The target was a universal stress protein from a Lentisphaerota bacterium.

Target sequence: MPKDLNIRHILVLVDGTDSAARAVELAANLARALRARLTGLHVIELETLHQLLSANVLTPAEMEDFEGGLKESGNRHLDAARKVAHGHGVTLEAVSVTGNSELVVPREVESRGVDLLVIGAFDSSQVRFELLFRQRQQVLDHAPCPVLVAR

Starting binder sequence: MSKKEKKKLKKALKELKEAFEGLLYKLKQFFKDNLKAAYDKFKDDDPDYDDDDDDDDFDDYVEKASKKFEQLVAKFIKRVTKKIKELKKKIKQ

All structures and binding outcomes here were computed, and none was checked by experiment.

## Trial 1: G22I, K26Y, F76R

Following G22I, K26Y and F76R, the binder was predicted to bind far less tightly than the starting design, the first incumbent. Its G22 had grazed target F129, K26 had hydrogen-bonded to target T48 and leaned on L49 and L70, and F76 had rested against target L58, E62 and F66. The variant had no reliable pose. Placing a charge in that partly hydrophobic patch may have hurt, but the three swaps could not be separated.

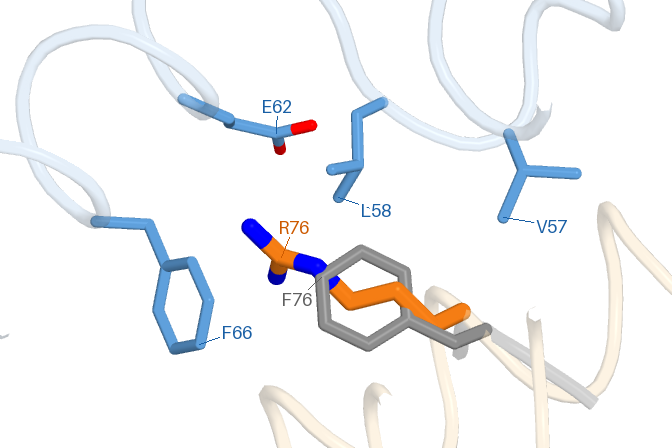
F76R near target V57, L58, E62 and F66, with the old side chain gray, the new one orange and target residues blue. The close-ups each come from a single predicted structure, whose polar contacts are dashed; the text goes by what most predictions agree on, which may be fewer bonds.

## Trial 2: A19R

Introduced into the incumbent, A19R was a large setback for predicted binding. A19, on the binder's first helix, had nestled against target T48, Q51 and L52. With arginine, no dependable complex emerged, suggesting that this spot could not hold a long, charged side chain.

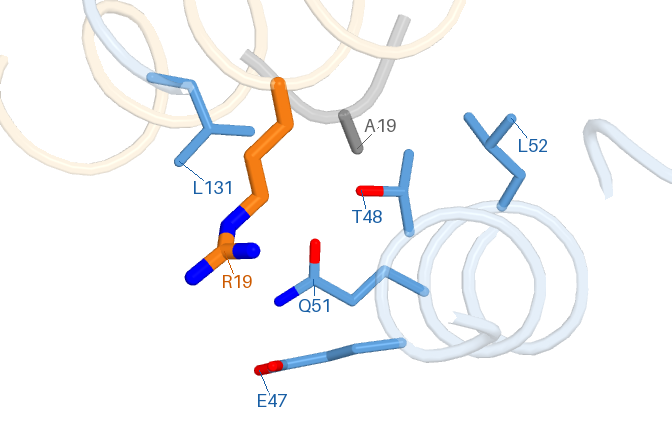
A19R with target E47, T48, Q51, L52 and L131.

## Trial 3: F76V

Modelling F76V gave sharply impaired binding. On the binder's second helix, valine kept phenylalanine's contact with target L58 but no longer reached E62 or F66. Binder L72 took up those two contacts, while binder K75 lost its salt bridge to target E62 and K83 left target A55. Valine was probably too small to fill the site.

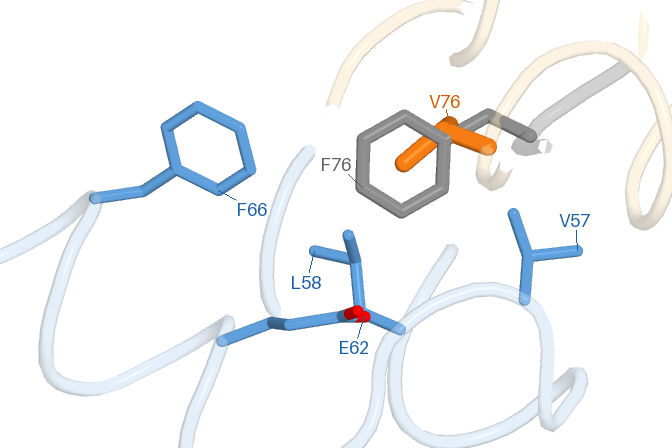
F76V with target V57, L58, E62 and F66.

## Trial 4: E15K

For the E15K variant, expected binding was on par with the incumbent's. Both side chains merely brushed target Q51, so charge seemed to matter little at this edge of the first helix.

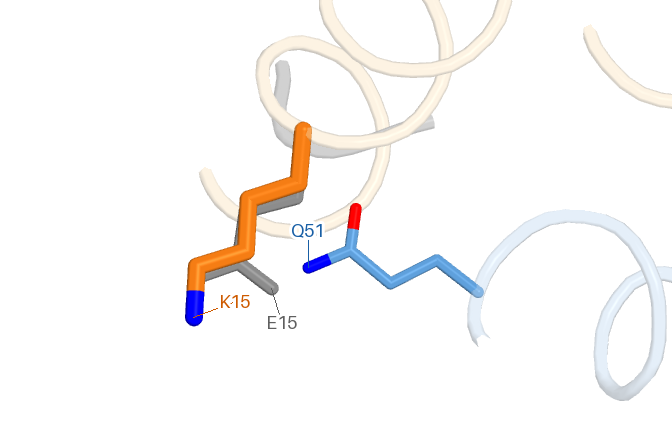
E15K beside target Q51.

## Trial 5: R79L

As a result of R79L, predicted affinity fell steeply. R79, on the second helix, had lain against target V57, hydrogen-bonded to its backbone and formed a salt bridge with target E62. Leucine could make neither polar interaction, which likely explained why the variant had no convincing pose.

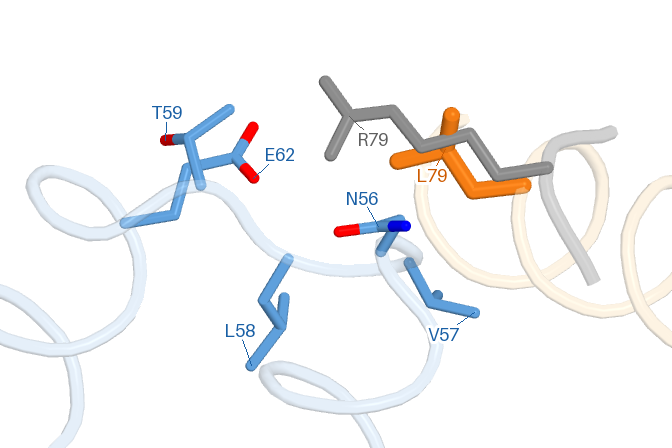
R79L with target N56, V57, L58, T59 and E62.

## Trial 6: D33Y

D33Y made predicted binding weaker. Aspartate, on the first helix, had hydrogen-bonded to target S73, whereas tyrosine leaned on target R76. Binder K26 also lost touch with target L49. The ring's new contact apparently did not repay the loss of a short polar link.

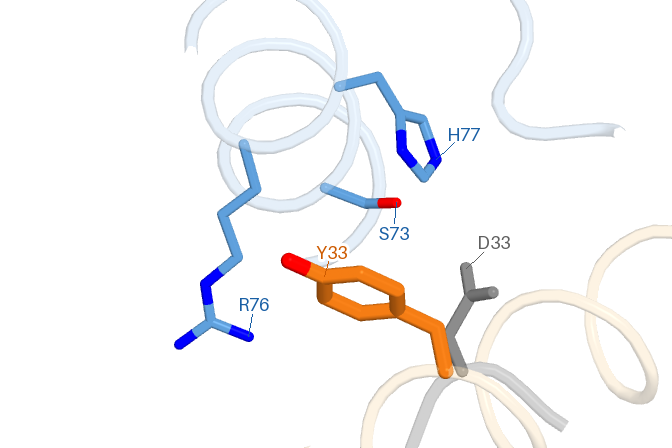
D33Y with target S73, R76 and H77.

## Trial 7: N34Q

Following N34Q, the binder was predicted to bind more tightly, and this variant became the incumbent. Neither amide made lasting contact with the target, so the contacts did not explain the gain. Glutamine generally suits a helix better than asparagine and may have steadied the first helix.

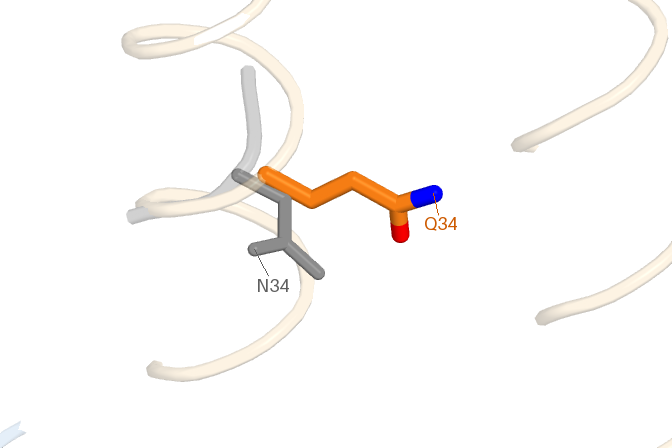
N34Q, with no target residue close enough to draw.

## Trial 8: R79N

Introduced into the new incumbent, R79N was a severe setback for modelled binding, and no trustworthy pose remained. Asparagine can donate hydrogen bonds, but it is short and uncharged. Bridging the target's V57 backbone and E62 seemed to take arginine's reach and charge as well as polarity.

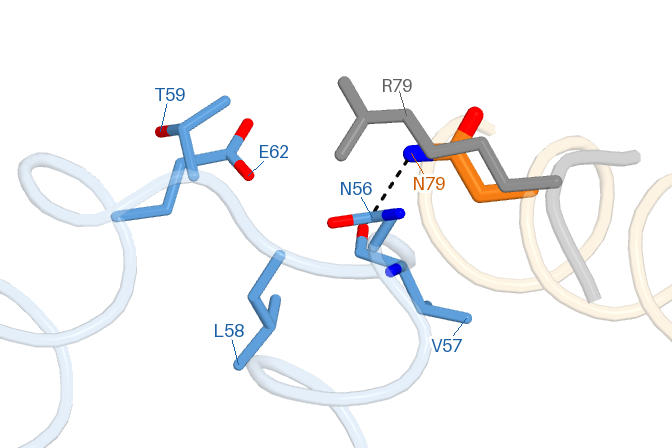
R79N with target N56, V57, L58, T59 and E62.

## Trial 9: E21K, L27N, F76Q

Modelling E21K, L27N and F76Q together gave greatly impaired binding. Binder E21 had touched target F129, while binder L27 and F76 had both pressed on target F66. The variant could not be placed with confidence. Two polar amides in place of hydrophobic partners for F66 were a plausible cause, though no swap was isolated.

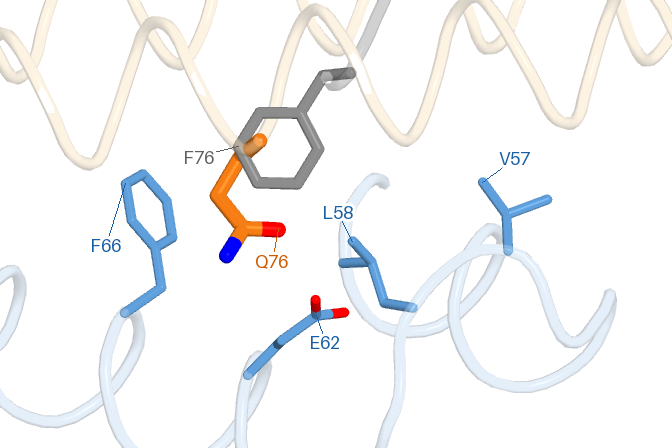
F76Q with target V57, L58, E62 and F66.

## Trial 10: G22V, L27A, F76W

For the variant with G22V, L27A and F76W, expected binding was stronger than the incumbent's, and all three swaps were carried forward. Where glycine had only skimmed target F129, V22 settled against target L131 and L132. A27 still touched target F66 despite its smaller size. W76 gave up F66 but kept target L58 and hydrogen-bonded to target E62, as its ring NH allows.

Elsewhere, binder F20 gained target V57 and binder L23 gained target L58. Binder K26 traded target T48 and L70 for a hydrogen bond to the target's E45 backbone, and the K75 salt bridge disappeared. Added hydrophobic packing and the tryptophan's hydrogen bond may have driven the gain, but the credit belonged to the set.

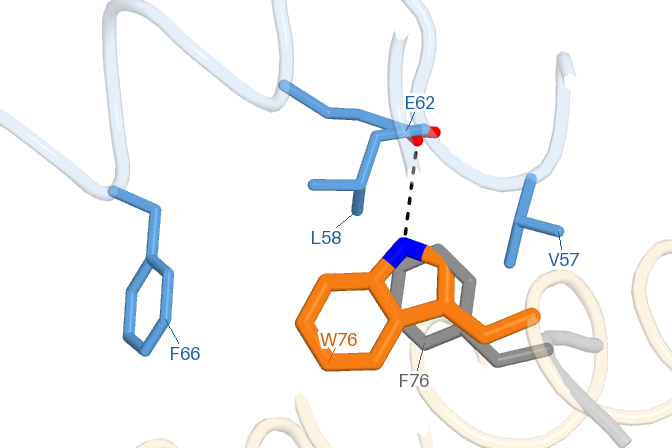
F76W with target V57, L58, E62 and F66.

## Trial 11: E15S, A19Y, R79T

As a result of E15S, A19Y and R79T, computed affinity dropped sharply, and the binder adopted a different pose. S15 grazed target T48 instead of Q51. Y19 kept target T48, exchanged L52 for L49 and hydrogen-bonded to the target's E45 backbone. T79 touched target E62 without arginine's salt bridge or hold on V57. Crowding at 19 and the loss of R79 could each have contributed.

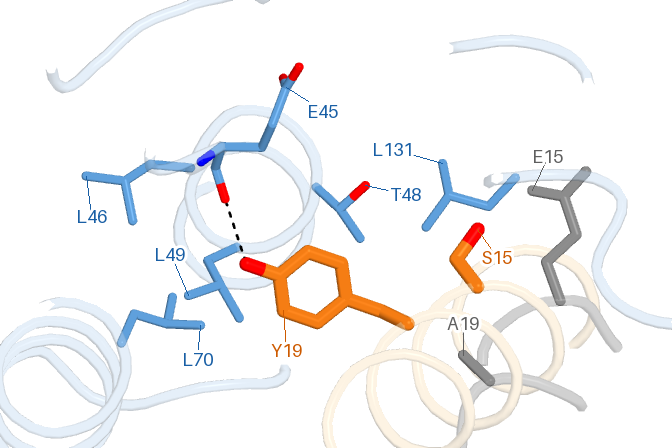
A19Y and E15S with target E45, L46, T48, L49, L70 and L131, the old binder laid onto the new pose.

## Trial 12: F20L

F20L made predicted binding much weaker. Phenylalanine, on the first helix, had rested on target V57, while leucine only just reached target L52. Binder V22 gained target T48, but A19 lost it, and binder K83 lost target A55. Leucine was hydrophobic too, so the ring's size and shape probably mattered.

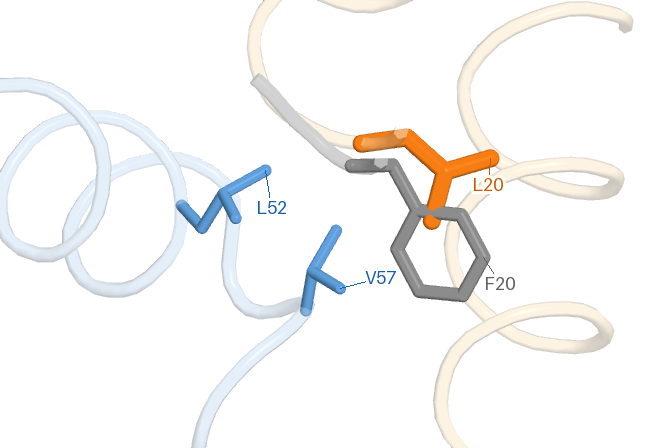
F20L with target L52 and V57.

## Trial 13: E18Q

Following E18Q, the binder was predicted to bind about as tightly as the incumbent, which stayed in place. Glutamate's salt bridge to target R134 gave way to glutamine's faint contact with target E130. The ion pair evidently added little, perhaps because water competed for both charges.

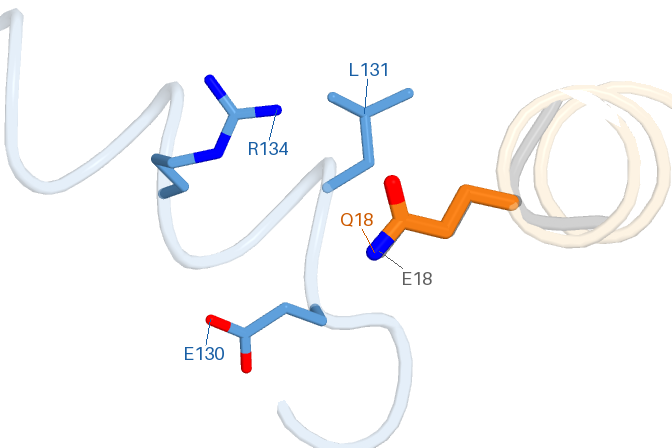
E18Q with target E130, L131 and R134.

## Trial 14: E15L, K26R, R79V

Introduced together, E15L, K26R and R79V were a major setback for predicted binding. Binder E15 had barely met target Q51, K26 had bonded to the target's E45 backbone, and R79 had held target V57 and E62. No credible pose was found. Earlier single swaps made the loss of R79 the likeliest cause, leaving the other two unjudged.

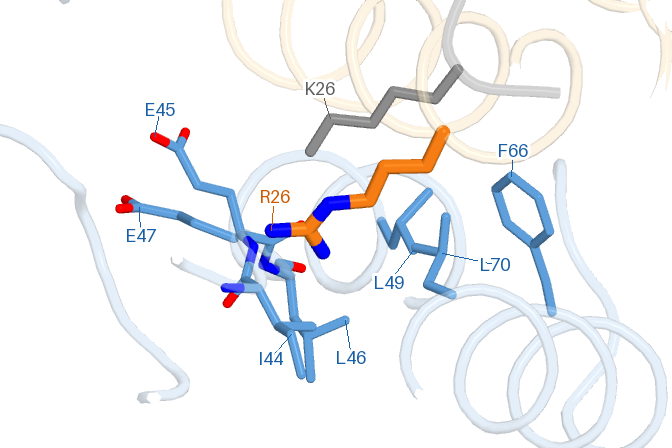
K26R with target I44, E45, L46, E47, L49, F66 and L70, the variant laid onto the earlier design's pose.

## Trial 15: E21D

Modelling E21D gave essentially unaltered binding, and the swap was not kept. Aspartate lay against target F129 as glutamate had, so this first-helix contact appeared to tolerate a shorter acid.

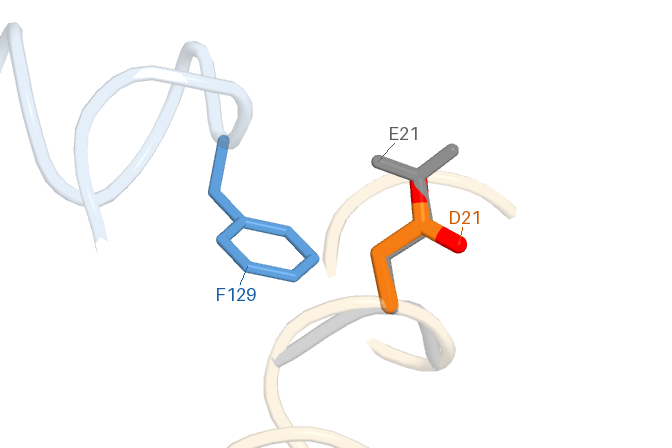
E21D beside target F129.

## Trial 16: E21P, F30Y, R79L

For the variant with E21P, F30Y and R79L, expected binding was far weaker than the incumbent's. Binder E21 had touched target F129 and binder F30 had covered target F66 and G69, but the variant had no reliable pose. R79L alone had already been very costly, and proline may also have disrupted the first helix. The effect of tyrosine's added hydroxyl remained unknown.

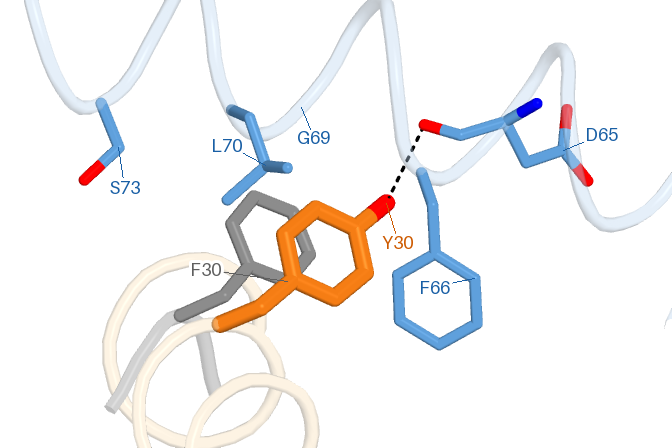
F30Y with target D65, F66, G69, L70 and S73.

## What the predictions favored

The best design came from trial 10. It carried G22V, L27A, N34Q and F76W, and its predicted binding was far better than the start's, with a confidently modelled interface.

Final binder sequence: MSKKEKKKLKKALKELKEAFEVLLYKAKQFFKDQLKAAYDKFKDDDPDYDDDDDDDDFDDYVEKASKKFEQLVAKWIKRVTKKIKELKKKIKQ

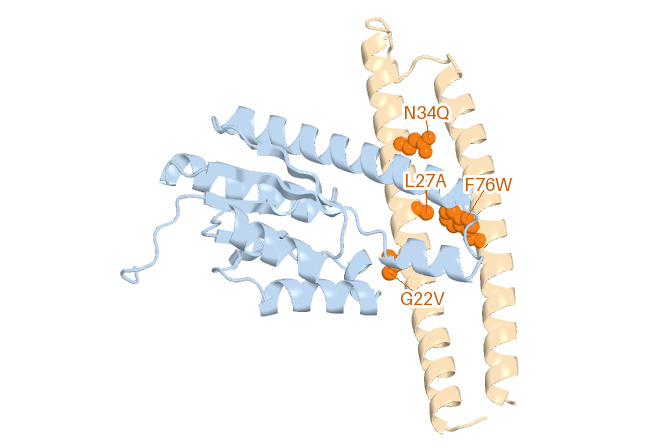
The whole final complex, with the target pale blue, the binder pale orange and side chains that differ from the start as orange spheres.

The predictions favored hydrophobic cover for target L52, V57, L58 and F66, with polar anchors alongside. On the binder's second helix, that meant arginine at 79, linking the target's V57 backbone and E62, and a large aromatic at 76. Tryptophan there met both target L58 and E62.

On the first helix, they favored small alanine at 19, phenylalanine at 20 against target V57, and aspartate at 33, bonded to target S73 and H77. Glutamine at 34 helped without steady target contact. V22, against target L131 and L132, and A27, against target F66, were supported only in combination with W76. Binder L23 and F30 also covered target F66, Y25 engaged target Q126, F129 and L132, and K26 bonded to the target's E45 backbone, though none was tested alone.

The changes to avoid were replacing R79, enlarging A19, shrinking the aromatics at 20 or 76, and putting a bulky ring at 33. Charge at binder positions 15 and 18, and the length of the acid at 21, made little predicted difference.